Designing a minibinder against an actinomycete YchJ family protein

The chosen site on this YchJ family protein from Actinomycetes combines strands bearing aromatic and aliphatic side chains with loops rich in arginine and proline. A helical binder must cover the greasy surface without leaving nearby charged groups stranded from water or a partner. Nothing here is measured: every structure and effect comes from computational prediction.

Target sequence: MSHPTDPCPCGSGATLEQCCGPIIDGTRAAATAEELMRSRYSAFAVLRTDPGAHAHLLRSHHPRTRPESVRAVPGLEWSGLEVVETTGGHMGDETGTVTFRAHWRATIDGRTGVQTEQSRFERRGGRWVYTDGDVTEG

Starting binder, 84 residues: VRPALAALLDEIDDDILDRLTDDDARDAFFERFLKAAVGEGADEFVDRLYRFQIRFYFQRLSRKPKRKLARRFRRLRRAYRRQQ

Modelled complex:
Amino acid sequence: MSHPTDPCPCGSGATLEQCCGPIIDGTRAAATAEELMRSRYSAFAVLRTDPGAHAHLLRSHHPRTRPESVRAVPGLEWSGLEVVETTGGHMGDETGTVTFRAHWRATIDGRTGVQTEQSRFERRGGRWVYTDGDVTEG
Amino acid sequence: VRPALAALLDEIDDDILDRLTDDDARDAFFERFLKAAVGEGADEFVDRLYRFQIRFYFQRLSRKPKRKLARRFRRLRRAYRRQQ
Repeated sequence: MSHPTDPCPCGSGATLEQCCGPIIDGTRAAATAEELMRSRYSAFAVLRTDPGAHAHLLRSHHPRTRPESVRAVPGLEWSGLEVVETTGGHMGDETGTVTFRAHWRATIDGRTGVQTEQSRFERRGGRWVYTDGDVTEG
Repeated sequence: VRPALAALLDEIDDDILDRLTDDDARDAFFERFLKAAVGEGADEFVDRLYRFQIRFYFQRLSRKPKRKLARRFRRLRRAYRRQQ
């Protein structure tokens, strides 16, 4: 049910097609680690309905740590994103981190939760890629 | 009648997670556990299971997910049984 004119899942205030959509479909490269992180979050949020999201998540993940496949989390919807802090990851940088809170809602019982992660990024062949991250757990 | 979650945990051995060879089977496995835990009202276990599931899919327990999944699952099962 994700349409280009829907609000971008990343919470930027723009529509999907004006924000993460072109990065997800590969017509524009993310200029910063934060842009990549937002696009990856949006791709997870639209993974069930956008055929480009799967490819984007694999392409934007460093080959050394890349999973064989990615899938939507069953019974769970991503419902919000807060970028807490960034370190590096600017257009001229080679590495960066983005700390964010990803909000989720379970479709089975309506339960909500938050997952906080500090994600690491590096530039590879002129493009930002995700390498790994540290998740804060309860 | 035994609680559904306890029955499901007794039904599942450590090797079943290694035998789930496709993504649809794994998705169905998590769904069964979540439904059982929610239906029983085992809130602490439900929270742990959601966080484990999210971590598995979002962060990727990448190259060795079966072994890490089985190990974490055994810890969850022990914690649940101690609270019974």

Each design makes replacements in the parent sequence, meaning the best binder so far, and is compared with it. Replaced residues always belong to the binder, and the partners they touch belong to the target.

1. The first design combines L34E and R55Q. Leu34, in helix 3, grazes target Ile108, while Arg55, in helix 4, forms a salt bridge with target Glu137. Predicted binding is reduced, and the parent stays. No reliable pose emerges, but removing an ion pair or placing a carboxylate near isoleucine could each be costly.

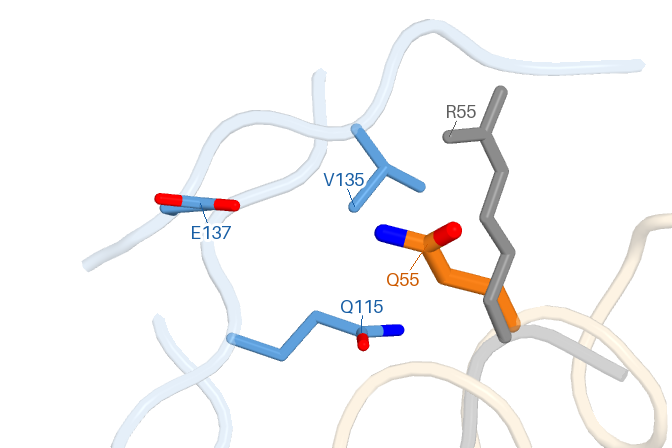
R55Q near target Gln115, Val135 and Glu137, with the old side chain gray, the new one orange and target residues blue. Throughout, dashed lines are the polar contacts of just the one model drawn; only those that persist from model to model count as bonds in the text.

2. Q59F replaces a helix 4 glutamine that hydrogen-bonds to target Glu117 and lies against Val135; A70L changes a helix 5 position with no lasting contact. The result is a predicted loss, and both are dropped. The complex is not confidently placed, though phenylalanine's inability to donate a hydrogen bond to Glu117 may matter.

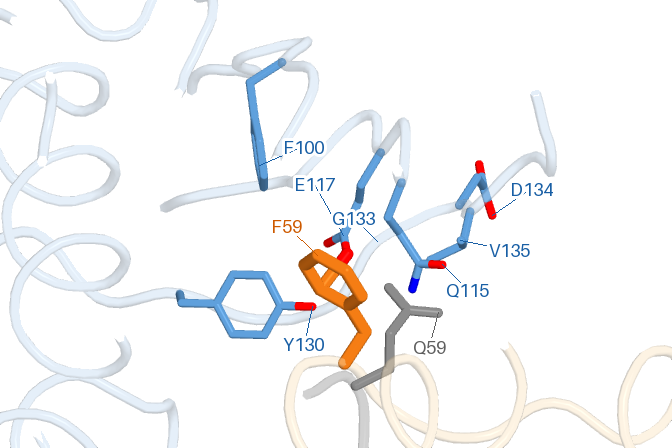
Q59F among target Phe100, Glu117, Tyr130 and Val135.

3. Next come D23H, K35V, V46D and R60I. Asp23 pairs with target Arg71 and hydrogen-bonds to Ser69, Lys35 brushes Ile108, Val46 rests on Arg111, and Arg60 on Pro67. Predicted binding is greatly reduced, so none is kept. Without a dependable pose, losing the acid beside Arg71 is only one possible cause.

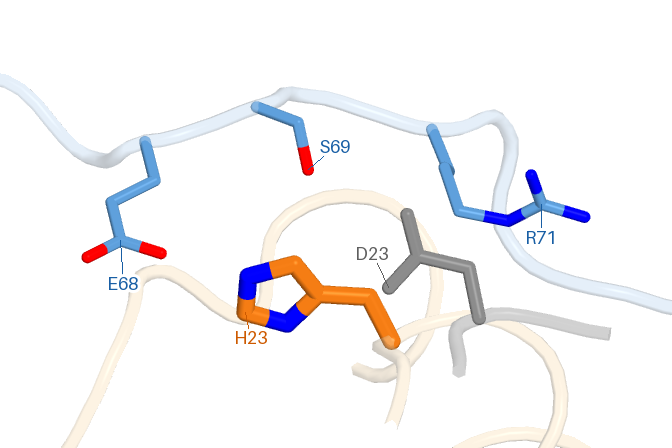
D23H, overlaid on the parent's pose, with target Glu68, Ser69 and Arg71.

4. This design carries L34F, R51I, I54E and F58L. Leu34 skims target Ile108, and Arg51 bonds to the Val114 backbone. Ile54 sits on target Leu76, Trp78 and Trp104, and Phe58 on Phe44, Trp78 and Phe100. A large predicted loss rules the set out. No clear pose results; plausibly, glutamate is expensive to bury on this hydrophobic patch and leucine covers less of it than phenylalanine.

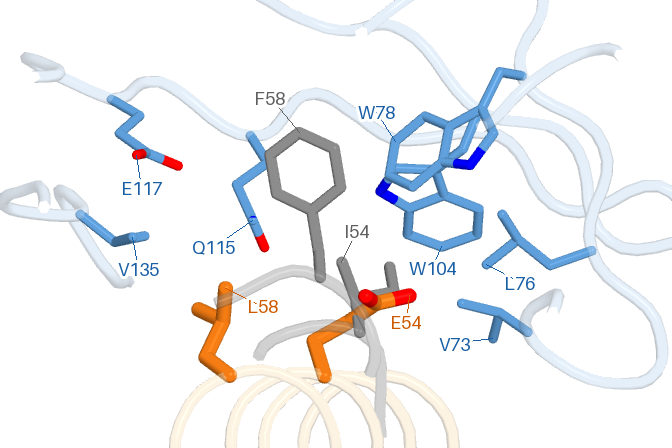
I54E and F58L, overlaid on the parent's pose, near target Leu76, Trp78 and Trp104.

5. R60K and R63K alter the loop after helix 4, alongside L17M and A70L, which lie off the interface. Arg60 touches target Pro67, and Arg63 bonds to the Arg64 backbone. Predicted binding is improved, and this becomes the parent sequence. Lys60 takes over the bond to Arg64 and lies against Thr65, while Lys63 has no steady partner. Some contacts vanish, including binder Gln59's bond to target Glu117, so the gain has no obvious structural explanation. Its inclusion of A70L makes Q59F the likelier culprit in design 2.

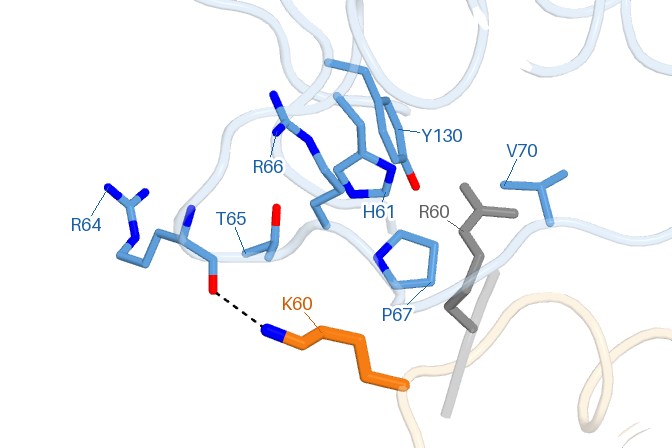
R60K beside target Arg64, Thr65 and Pro67.

6. Y50R, Q53L and Q59H change helix 4, and R72E changes a noncontacting position. Tyr50 lies on target Trp104, Ala106 and Arg111 and hydrogen-bonds to Asp109. Gln53 touches Val73 and bonds to the Pro74 backbone; Gln59 currently lacks a partner. All four are carried forward with a predicted gain. The pose shifts: Arg50 still covers Trp104 and Ala106 and forms a salt bridge with Asp109, despite the like charge of Arg111 nearby. His59 bonds to Glu117 and rests on Val135, while Leu53 makes only light contact. The new polar pairings may help, but neither is tested alone.

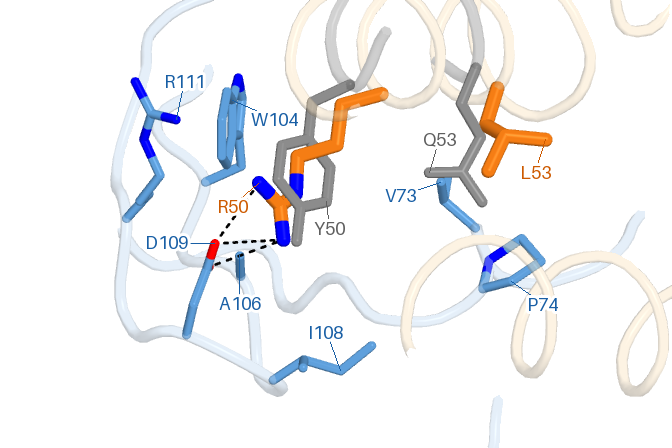
Y50R and Q53L with target Val73, Pro74, Trp104, Asp109 and Arg111.

7. The replacements are D27N, L34Q, R51V and L61M. Asp27 and Arg51 form salt bridges with target Arg71 and Glu137, respectively; Leu34 contacts Ile108, and Leu61 contacts Pro67 and Val70. Predicted binding is sharply reduced, and the parent stands. The binder finds no convincing placement, perhaps because it gives up charge pairing on both helices.

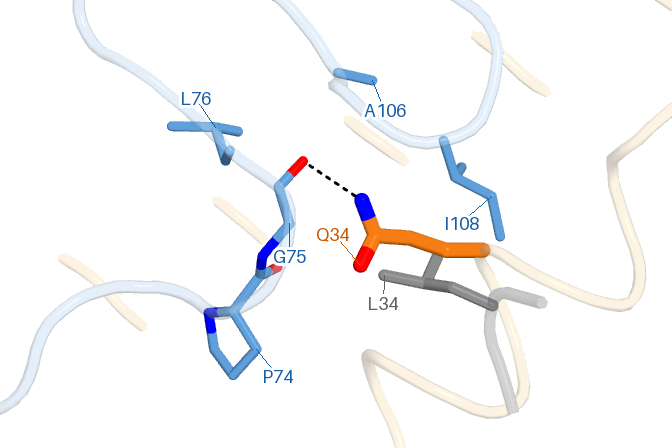
L34Q near target Pro74, Leu76 and Ile108.

8. E31V, V38K, D47E and L53F are tried together. Glu31 grazes target Pro74 and Gly75, Val38 packs against Ile108 and Asp109, Asp47 pairs with Arg111, and Leu53 grazes Val73 and Pro74. The predicted loss is large, and the design is discarded. Its pose is uncertain, but a long, charged lysine may fit poorly where compact valine meets the target's loop.

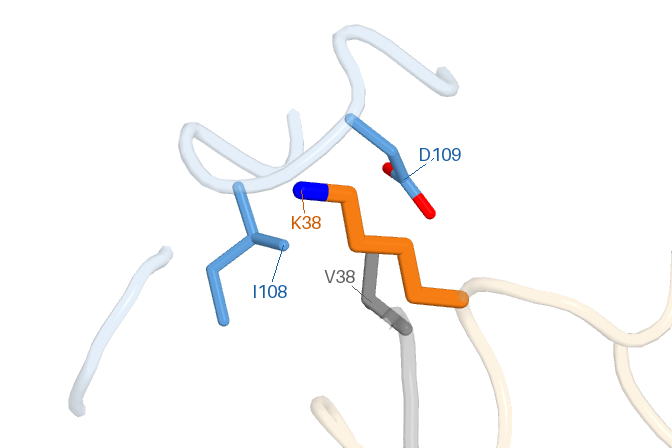
V38K beside target Ile108 and Asp109.

9. Here D23E and L34A accompany R50N and R51L. Asp23 touches target Arg71 and Leu34 touches Ile108, while Arg50 and Arg51 pair with Asp109 and Glu137. Predicted binding is much reduced, leaving the parent in place. There is no trustworthy pose, though neither asparagine nor leucine can supply the charge those target acids previously met.

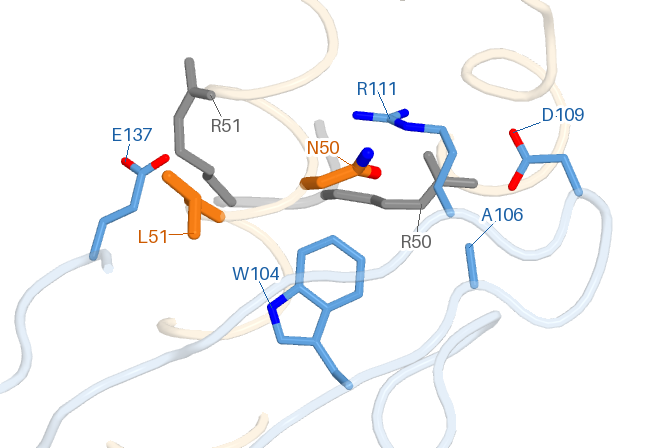
R50N and R51L with target Trp104, Asp109, Arg111 and Glu137.

10. L61G and K63R revisit the binder's loop, where Leu61 contacts target Pro67 and Val70 and Lys63 brushes Arg66. Predicted binding is essentially unchanged, and the parent is retained. Gly61 loses the packing, while Arg63 bonds to the Arg66 backbone. These effects may offset each other, or both may be minor.

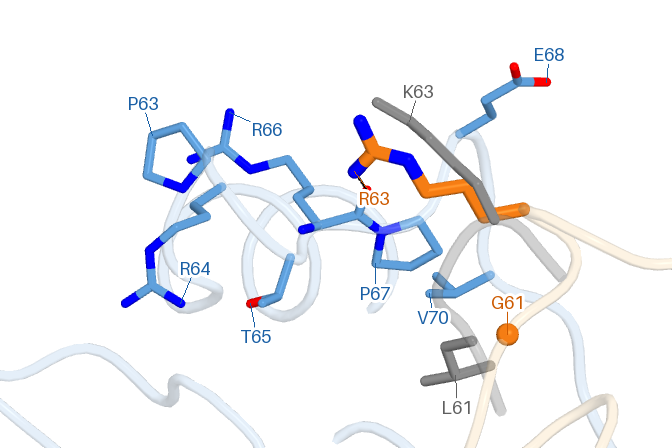
L61G and K63R near target Arg66, Pro67 and Val70.

11. E31D shortens an acid that skims target Pro74 and Gly75. R50H replaces the arginine that lies over Trp104 and pairs with Asp109. The pair brings a predicted loss and is set aside. His50 keeps the packing on Trp104 and Ala106 but lacks the salt bridge, and Asp31 loses touch with the target. This suggests that charge matters at position 50, although E31D could share the blame.

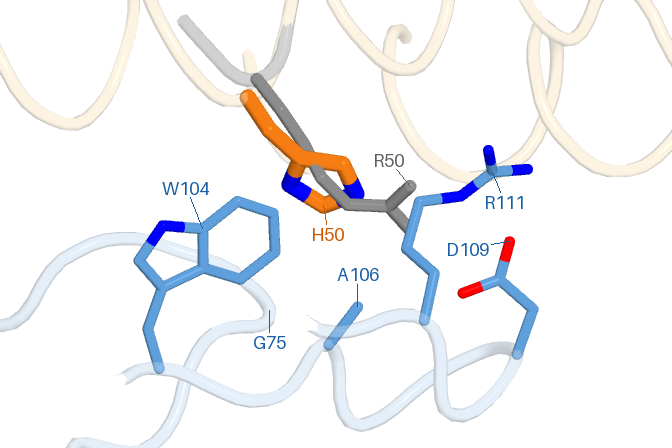
R50H with target Trp104, Ala106, Asp109 and Arg111.

12. D23Y and R51Y replace an aspartate lying against target Arg71 and an arginine paired with Glu137. Predicted binding is reduced, so neither is adopted. Tyr23 rests on Ser69 and Arg71, and Tyr51 on Trp104 and Glu137. The added packing apparently does not compensate for removing charges that complement the target.

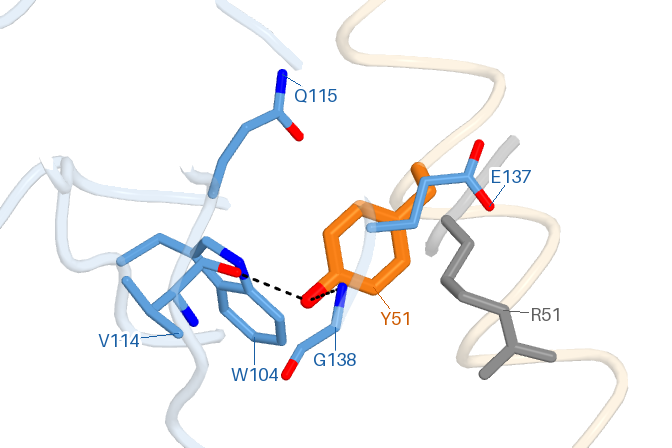
R51Y near target Trp104, Gln115 and Glu137.

13. V38H and Y57M act on different target loops: Val38 meets Ile108 and Asp109, while Tyr57 lies across Arg71, Val73 and Pro74. A large predicted loss follows, and the parent stays. The pose is unresolved. Methionine lacks the flat ring that suits arginine and proline, and histidine may be too bulky or polar at position 38.

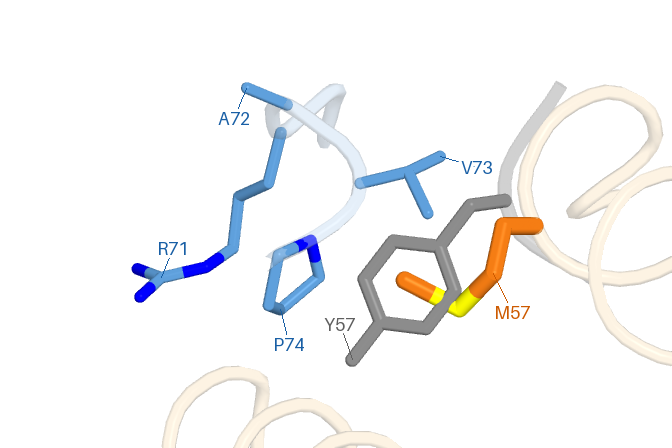
Y57M beside target Arg71, Val73 and Pro74.

14. V38W enlarges the residue against target Ile108 and Asp109, and F58L shrinks the one against Phe44, Trp78 and Phe100. Predicted binding is again greatly reduced, and both are rejected. With no firm pose to inspect, crowding at position 38 and poorer filling at position 58 are both candidates.

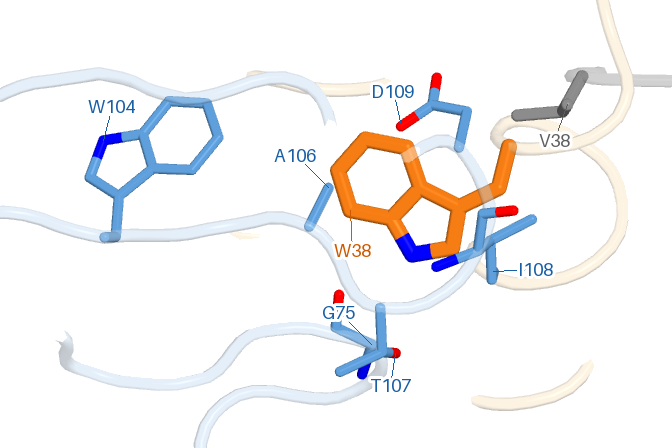
V38W, overlaid on the parent's pose, near target Ala106, Ile108 and Asp109.

15. R26E reverses a helix 3 charge that just reaches target Arg71; F73L changes a helix 5 residue away from the target. This yields a predicted gain and a new parent sequence. Glu26 forms a salt bridge with Arg71, binder Asp24 gives up its own, and binder Asp27 now pairs with target Arg48. Turning repulsion into attraction is the likely reason, though Leu73 could contribute indirectly.

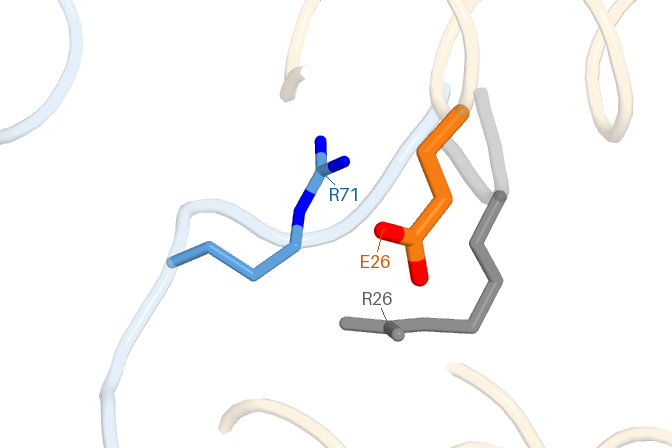
R26E beside target Arg71.

16. E44A removes a helix 4 acid with no steady partner, and L61P replaces the loop leucine on target Pro67. Predicted binding is improved, and both enter the parent sequence. Pro61 keeps that contact, and binder Lys63 exchanges a backbone bond to target Arg64 for one to Arg66. The contacts explain little; proline may stiffen the loop, or alanine may stabilize the helix.

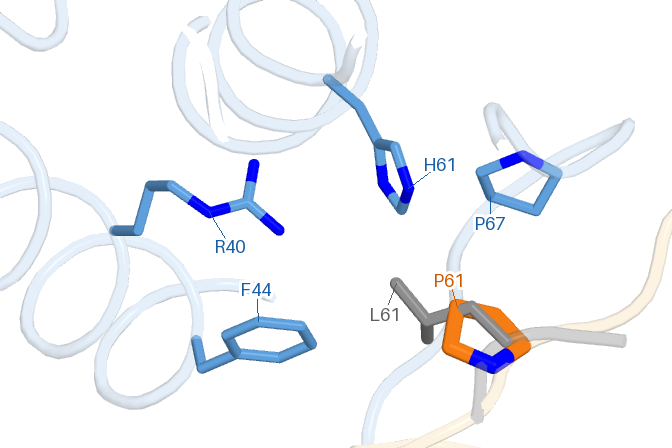
L61P with target Phe44, His61 and Pro67.

17. The design combines L34I, D47Y, Y57H and F58I. Leu34 lightly touches target Pro74, Gly75 and Ile108, and Asp47 pairs with Arg111. Tyr57 covers Arg71, Val73 and Pro74, while Phe58 reaches Phe44, Trp78, Phe100 and Ala102. The predicted loss is large, so the parent is kept. Ile34 packs on Ile108, but Tyr47 forfeits the salt bridge, His57 loses Pro74, and Ile58 no longer reaches Phe100 or Ala102. The smaller side chains at 57 and 58 probably leave hydrophobic surface poorly covered.

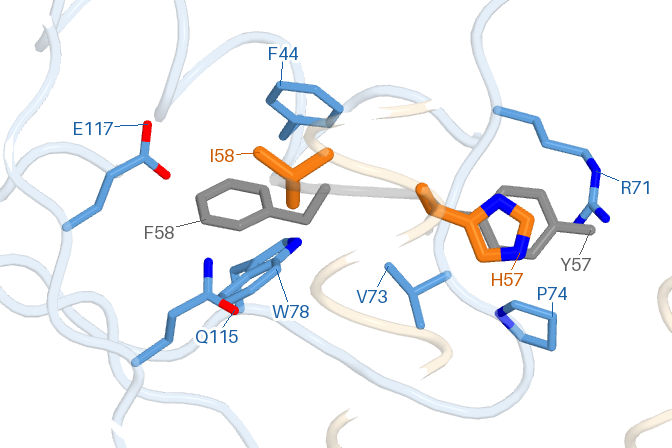
Y57H and F58I with target Phe44, Arg71, Pro74 and Trp78.

18. H59N, K60P and K63R come with M17F, which is off the interface. His59 hydrogen-bonds to target Gln115 and Glu117, Lys60 to the Gly133 backbone, and Lys63 to the backbone at Pro63 and Arg66. Predicted binding is about the same, and the replacements are not retained. Asn59 bonds to Glu117 and Tyr130, Pro60 rests on Pro67, and Arg63 has no stable contact. Another neutral hydrogen-bond donor seems acceptable at position 59.

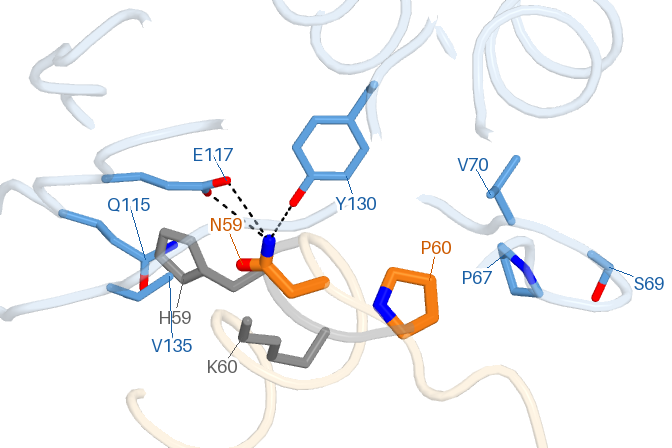
H59N and K60P near target Pro67, Glu117 and Tyr130.

19. L20D, V38R, Y57L and H59K are made together. Leu20 brushes target Arg71, Val38 meets Ile108 and Asp109, Tyr57 spans Arg71, Val73 and Pro74, and His59 bonds to Gln115 and Glu117. Predicted binding is strongly reduced, and the parent remains. No credible pose appears. Enlarging position 38 and removing the ring at 57 echo earlier losses, but neither effect is isolated.

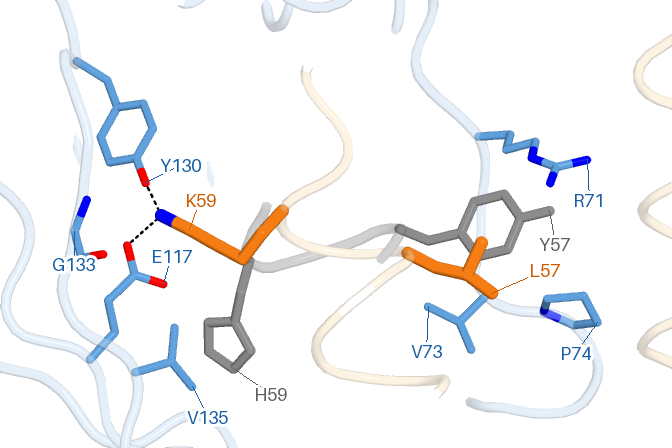
H59K and Y57L with target Arg71, Pro74, Glu117 and Val135.

The best binder is design 16, which accumulates the replacements from designs 5, 6, 15 and 16. Its predicted binding is greatly improved over the start, and its interface is modelled with confidence.

Final binder: VRPALAALLDEIDDDIMDRLTDDDAEDAFFERFLKAAVGEGADAFVDRLRRFLIRFYFHKPSKKPKRKLLRELRRLRRAYRRQQ

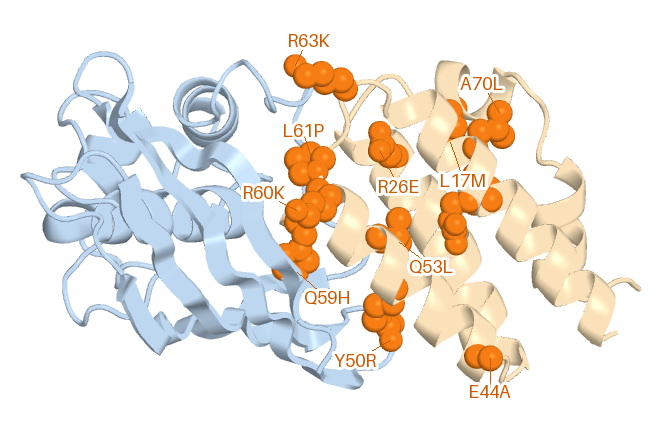
The final complex, with the target pale blue, the binder pale orange and side chains that differ from the start as orange spheres.

Because replacements always came in groups, the preferences at single positions are inferences. The predictions favor a hydrophobic center on helix 4: binder Ile54 on target Leu76 and Trp104, Phe58 against Phe44, Trp78, Phe100 and Ala102, and Tyr57 across Arg71, Val73 and Pro74. On helix 3, they favor compact Val38 against target Ile108 and Asp109.

Around that center, they favor complementary charge: binder acids at 23 and 26 for target Arg71, at 27 for Arg48, and at 43 and 47 for Arg111. Binder Arg50 offers both packing on target Trp104 and a partner for Asp109, while histidine or asparagine at 59 serves Glu117. The loop from 60 to 63 appears more tolerant, with proline at 61 in the best design. The changes to avoid, as all occur only in designs with predicted losses, are smaller side chains at 57 or 58, larger ones at 38, an acid at 54, and uncharged replacements for Arg50 or Arg51.